# A nanobody against NrdR, change by change

## The starting design

The starting design is a 124-residue nanobody modelled against the transcriptional repressor NrdR from an Actinomycetes bacterium. Every structure and binding effect described here is inferred by computation, and none has been measured.

Target sequence, possibly a single domain: MHRFTTFERMDEVPLMITKTKGTRESFDRGKLISGVMAAAKGRPIDDDAVNALADSVEEELRLGGGGDVPSTRVGLAVLDRLRELDEVAYMRFASVYKNFDGAQDFQREAALLDKSPVS

Starting nanobody: QVQLVESGGGLVQAGGSLTLSCVASGRISSTLIMGWFRQAPGKEREFVAAIGRLVGRTNYADSVKGRFTISRDDAKNTVYLQMNSLKPEETAVYYCAASLRFSRFLSESSVTYWGQGTQVTVSS

Numbering is sequential along each chain rather than by an antibody scheme. Target residues are marked as such, and all others belong to the nanobody.

The nanobody lies across a largely acidic, helical surface. In CDR1, Arg27 forms salt bridges with target Glu12 and Glu59, Ser29 hydrogen-bonds to target Asp55, and Ser30 rests against target Asp55 and Glu59. Leu32 covers target Ala52 and Ser56, while Leu54 of CDR2 meets target Ala49.

In CDR3, Leu100 lies along target Glu59 and Glu60 and makes a backbone hydrogen bond to target Arg81. Arg101 pairs with target Glu60 and Asp80, and Phe102 leans on target Glu84 and Leu85. Tyr113 and the backbone of framework Gln1 hydrogen-bond to target Glu59.

Each mutant is made from, and compared with, the best design so far, called the reference.

## Mutant 1: L32T, L100K, R101N

Does the L32T/L100K/R101N mutant hold onto the target as well as the starting design?

Prediction: No, it holds on far less well. No reliable placement emerges, so its new contacts are unknown. Asparagine lacks the charge behind Arg101's salt bridges, and both interface leucines give way to more polar residues. Any of these changes could be responsible.

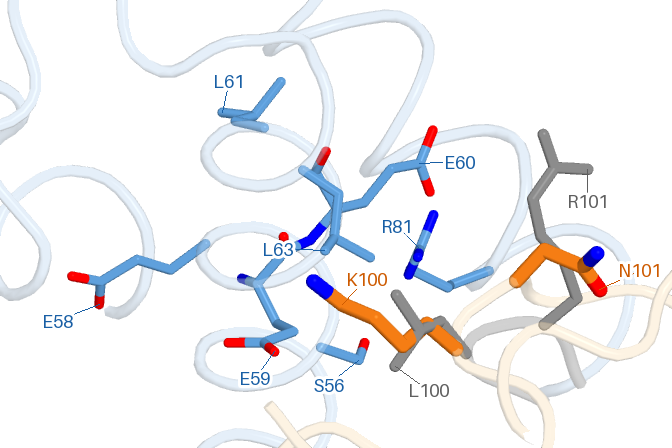
L100K and R101N laid onto the reference pose near target Glu59, Glu60 and Arg81, with old side chains gray, new ones orange and target residues blue. In every panel, a dashed line is a polar contact in that particular model; the text goes by what most predictions agree on, which may be fewer bonds.

## Mutant 2: S30D, R101K

Would the S30D/R101K mutant be a stronger or a weaker candidate for binding?

Prediction: Much weaker, it seems, and its position on the target is uncertain. Asp30 would put a negative charge beside target Asp55 and Glu59, probably repelling them. Lys101 stays positive but may not span two carboxylates as arginine can.

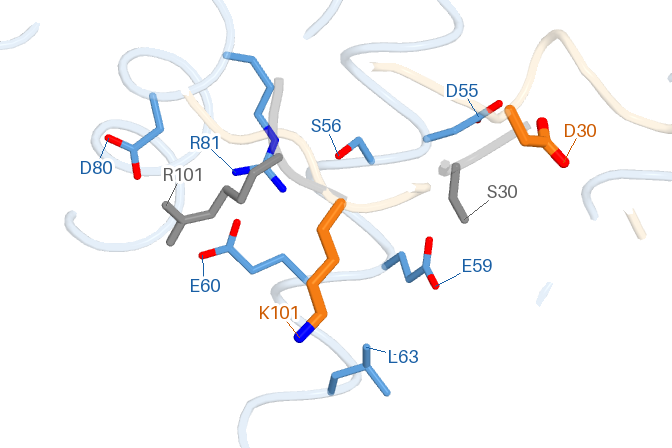
R101K and S30D with target Asp55, Glu59, Glu60 and Asp80.

## Mutant 3: S30Q, R53Y, L54F

Do S30Q, R53Y and L54F leave binding intact?

Prediction: No, they severely impair it, leaving no dependable pose. Glutamine may crowd the spot that Ser30 occupies, and phenylalanine may fit poorly against target Ala49. Arg53 only grazes target Ala52, but its charge could still matter near an acidic surface.

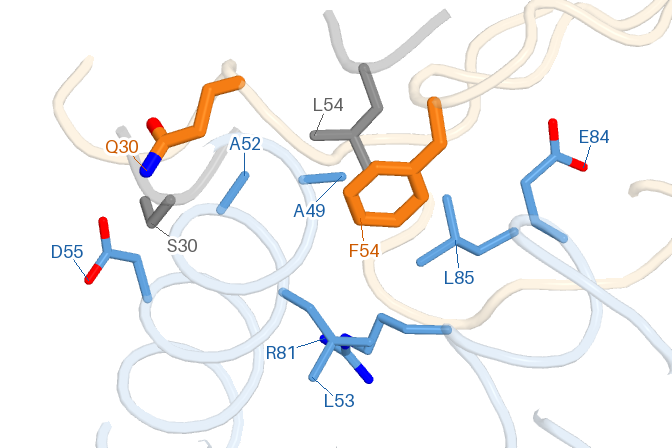
L54F and S30Q with target Ala49, Ala52, Asp55 and Leu85.

## Mutant 4: R53V, F102M, F105M

Does the R53V/F102M/F105M mutant gain or lose affinity compared with the reference?

Prediction: It loses affinity, and its placement is unresolved. Arg53 is peripheral and Phe105 merely brushes target Ser119, so the main contact at stake is Phe102's with target Glu84 and Leu85. Flexible methionine might settle there less well, though its effect is not isolated.

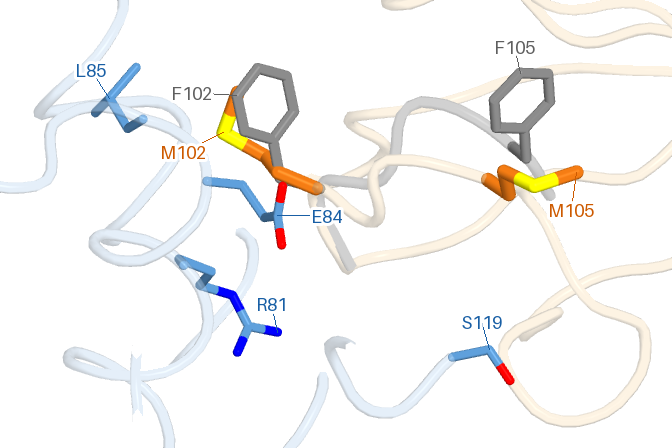
F102M and F105M with target Glu84, Leu85 and Ser119.

## Mutant 5: R27K, R101M, F105Y

Does the R27K/R101M/F105Y mutant retain less affinity than the reference?

Prediction: Yes, it retains less. Lys27 keeps the salt bridges to target Glu12 and Glu59 but loses arginine's packing against the latter. Met101 still touches target Asp80 yet cannot form salt bridges, and Tyr105 finds no lasting partner. The missing charge at 101 is a plausible cause, apparently outweighing a new hydrogen bond from Leu100's backbone to target Ser56.

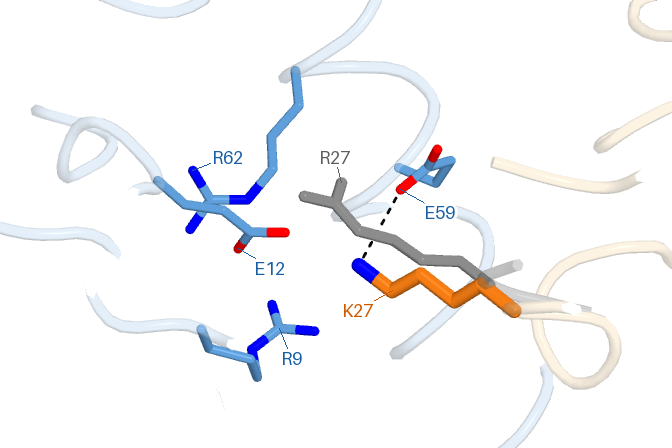
R27K with target Arg9, Glu12, Glu59 and Arg62.

## Mutant 6: S30D, V55T, T112A

With S30D, V55T and T112A, does the nanobody hold on as well as before?

Prediction: No, its hold is much poorer, with no trustworthy pose. In the reference, Val55 has no steady contact and Thr112 only skims target Leu63. Suspicion therefore falls again on Asp30 facing the target's acids, although the other changes may contribute.

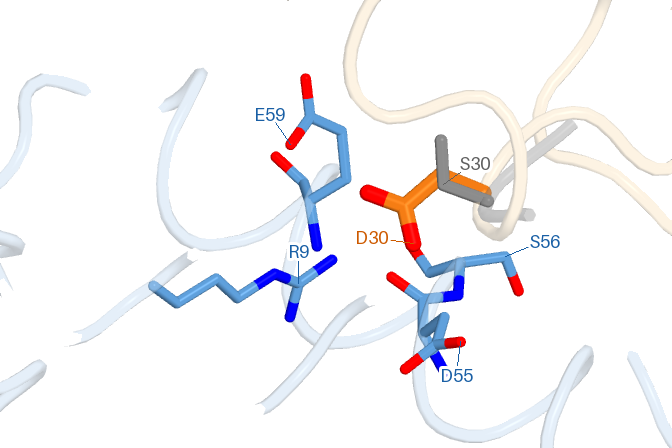
S30D laid onto the reference pose near target Asp55, Ser56 and Glu59.

## Mutant 7: S29G, F102Q, F105W

Would S29G, F102Q and F105W make a stronger or a weaker candidate?

Prediction: Weaker, it seems, and the complex cannot be modelled with confidence. Glycine removes Ser29's hydroxyl beside target Asp55, while glutamine offers a polar group where Phe102 meets target Leu85. Either could be costly, as could tryptophan's bulk at the edge of the site.

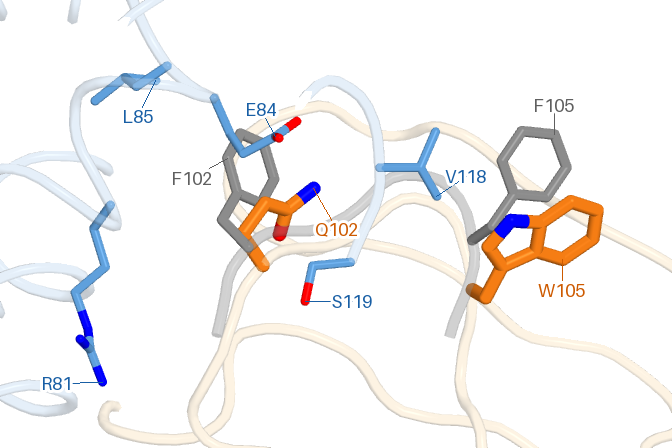
F102Q and F105W with target Glu84, Leu85, Val118 and Ser119.

## Mutant 8: L100M, Y113N

Is binding left intact by L100M and Y113N?

Prediction: No, it is greatly impaired, and no convincing arrangement is found. Both original residues contact target Glu59. Asparagine is probably too short to reproduce tyrosine's hydrogen bond, and methionine may not match leucine's branched shape.

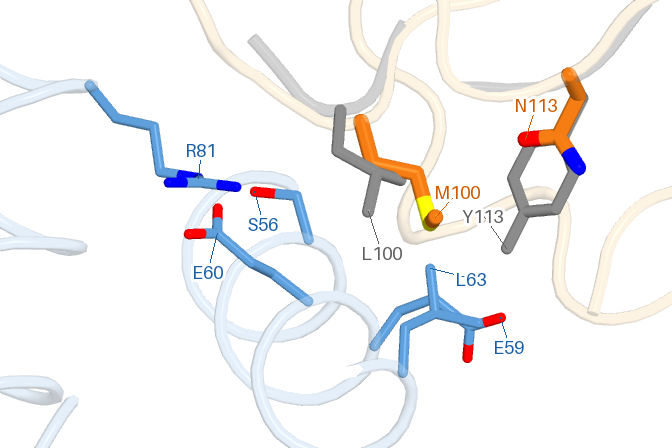
L100M and Y113N laid onto the reference pose near target Glu59, Glu60 and Arg81.

## Mutant 9: S30A, F102G, T112V

Is affinity gained or lost with S30A, F102G and T112V?

Prediction: It is gained, and this mutant becomes the reference. Ala30 keeps serine's contacts with target Asp55 and Glu59, suggesting that the hydroxyl is dispensable. Val112 sits against target Leu63, a nonpolar partner that threonine hardly reaches. Gly102 gives up the ring's packing but makes a backbone hydrogen bond to target Asp80.

The pose also shifts: Val55 meets target Glu84 and Arg57 forms a salt bridge with it, while Arg101 loses its bridge to target Asp80. No single change can take the credit.

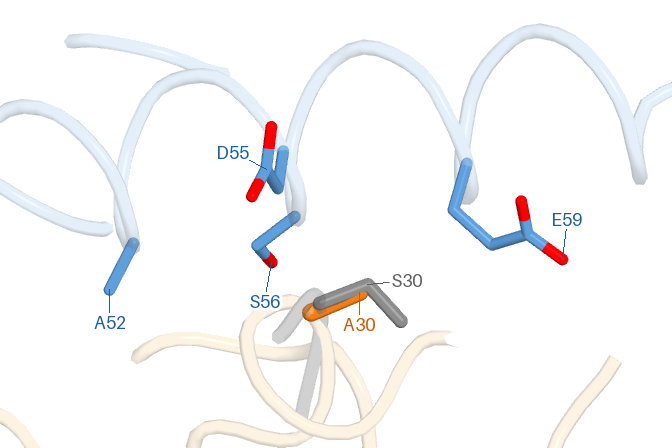
S30A with target Ala52, Asp55, Ser56 and Glu59.

## Mutant 10: L54W, R101L, F105W

Does the L54W/R101L/F105W mutant retain less affinity than the new reference?

Prediction: Yes, far less, and its pose is uncertain. Leu54 now nestles among target Ala49, Arg81 and Leu85, where tryptophan may be too large. Leucine at 101 cannot keep the salt bridge to target Glu60. Phe105 has no stable contact to lose.

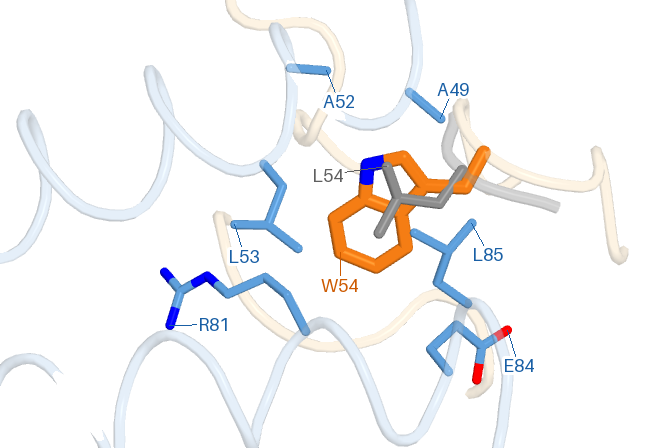
L54W laid onto the reference pose near target Ala49, Arg81 and Leu85.

## Mutant 11: G102L

Does the G102L mutant still hold onto the target as well as before?

Prediction: Yes, and even better, so G102L is carried forward. Leu102 trades glycine's backbone hydrogen bond to target Asp80 for packing against target Glu84 and Leu85, and Phe105 comes to rest on target Ser119. Meanwhile Leu32 leaves target Arg81, and Val55 and Arg57 leave target Glu84. This change comes alone, so the predicted gain is its own, probably from burying nonpolar surface.

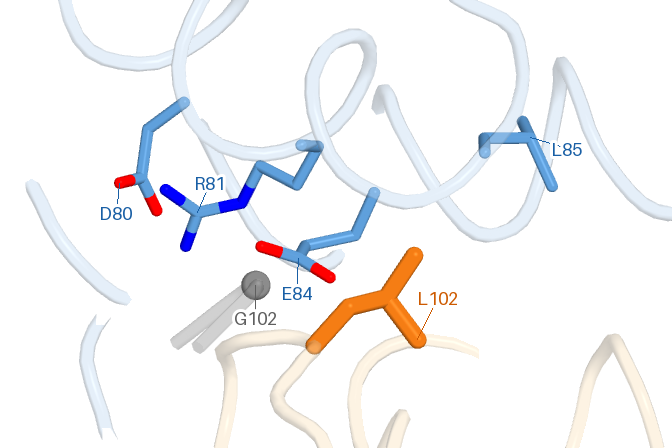
G102L with target Asp80, Arg81, Glu84 and Leu85.

## Mutant 12: V55L

Would the V55L mutant be a stronger or a weaker candidate?

Prediction: Neither; it seems equivalent, and the reference keeps Val55. The longer leucine reaches from CDR2 to target Leu85, whereas valine has no steady partner. An added contact does not necessarily improve a design.

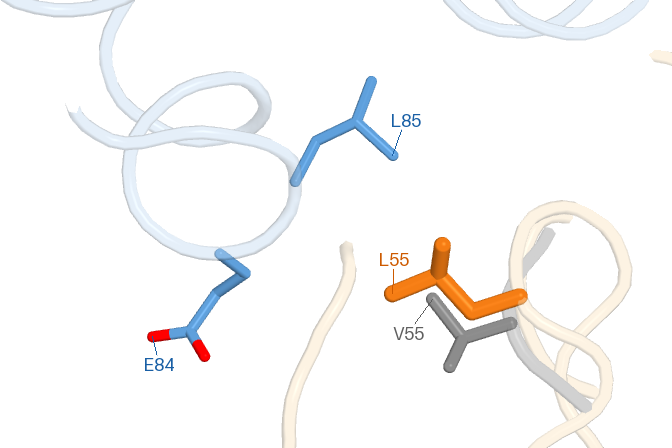
V55L with target Glu84 and Leu85.

## Mutant 13: L100A, L102V, S103L

Do L100A, L102V and S103L leave binding intact?

Prediction: No, they impair it badly, and the nanobody cannot be placed reliably. Shortening both leucines probably reduces packing against target Glu59 and Glu60 and against target Glu84 and Leu85. Leu103 also adds bulk where serine only brushes target Glu84.

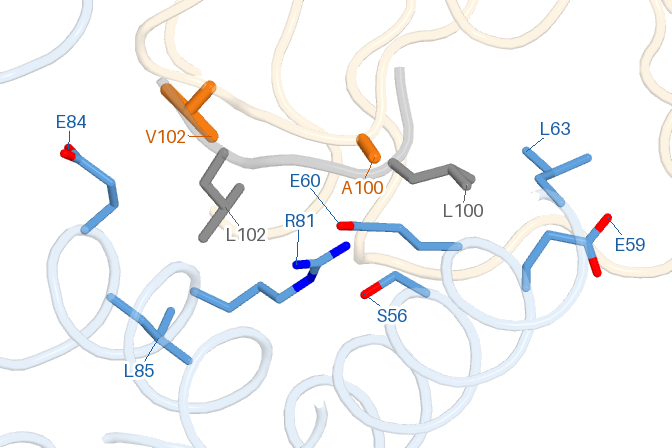
L100A and L102V laid onto the reference pose near target Glu59, Glu60, Glu84 and Leu85.

## Mutant 14: L100Y, R104F

Does the L100Y/R104F mutant gain or lose affinity?

Prediction: It loses a great deal, with no clear pose to inspect. Tyrosine may not fit leucine's place along target Glu59 and Glu60, and could disturb the backbone bond to target Arg81. Arg104 scarcely reaches target Val118, but replacing it removes a positive charge from CDR3.

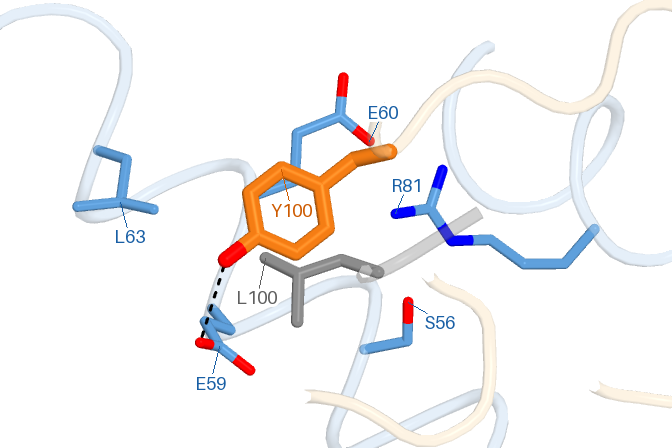
L100Y with target Glu59, Glu60, Leu63 and Arg81.

## Mutant 15: T31V, G52D, S103G

Does the T31V/G52D/S103G mutant retain less affinity than the reference?

Prediction: No, it holds more and becomes the reference. Positions 31 in CDR1 and 52 in CDR2 make no lasting target contact before or after, and Gly103 grazes target Glu84 as serine does. Arg27 loses an unfavorable closeness to target Arg29, but also its packing against target Asp55. These contacts do not clearly explain the result.

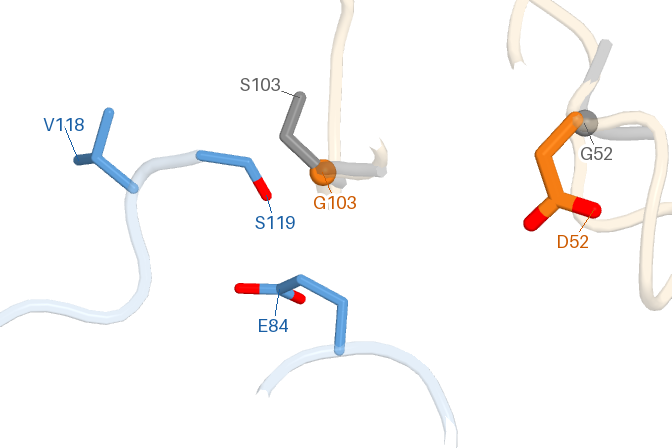
S103G and G52D with target Glu84, Val118 and Ser119.

## Mutant 16: I28T, V55L

With I28T and V55L, does the nanobody hold on as well as before?

Prediction: Yes, and even better, so both changes are kept. Position 28 in CDR1 has no steady target contact with either side chain. Leu55 again reaches target Leu85, and Leu102 regains its own contact there. Since V55L alone is neutral in an earlier reference, the benefit may come from I28T or from the combination with other changes.

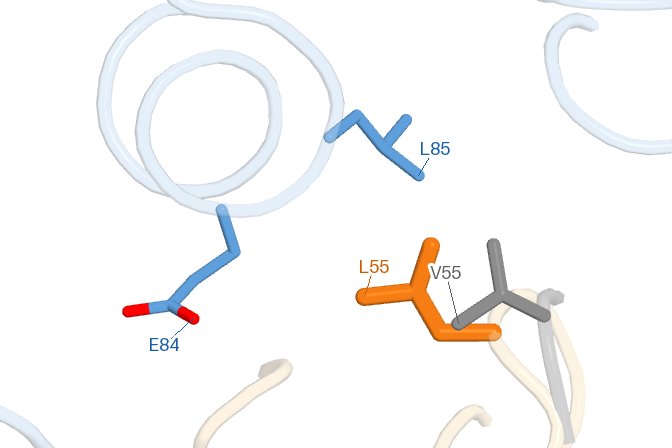
V55L beside target Glu84 and Leu85.

## The final design

Mutant 16 is the overall best and is predicted to bind far better than the starting design. It carries I28T, S30A, T31V, G52D, V55L, F102L, S103G and T112V.

Final nanobody: QVQLVESGGGLVQAGGSLTLSCVASGRTSAVLIMGWFRQAPGKEREFVAAIDRLLGRTNYADSVKGRFTISRDDAKNTVYLQMNSLKPEETAVYYCAASLRLGRFLSESSVVYWGQGTQVTVSS

Its interface is modelled with confidence. Arg27 forms salt bridges with target Asp55, Glu58 and Glu59, Arg57 with target Glu84, and Arg101 with target Glu60 and Asp80. Leu54, Leu55 and Leu102 gather around target Leu85, and Arg104 rests on target Val118.

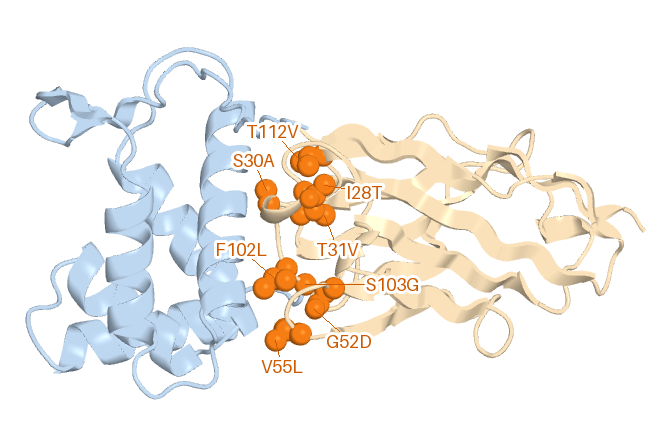
The final complex, with the target pale blue, the nanobody pale orange and side chains that differ from the start as orange spheres.

## What this target wants from a binder

The predictions favor positive charges facing the target's acids, supplied by Arg27, Arg57 and Arg101, with hydrogen bonds from Ser29 and Tyr113. They also favor medium-sized aliphatic side chains: leucines at 32, 54, 100 and 102, and valine at 112 beside target Leu63. Position 30 appears to suit a small, uncharged residue such as alanine. Only leucine over glycine at 102 is an isolated gain, and the other preferences are inferred from contacts and grouped changes.

The predictions disfavor mutants with aspartate or glutamine at 30, an aromatic ring at 54, or any of the replacements tried for Leu100 and Arg101.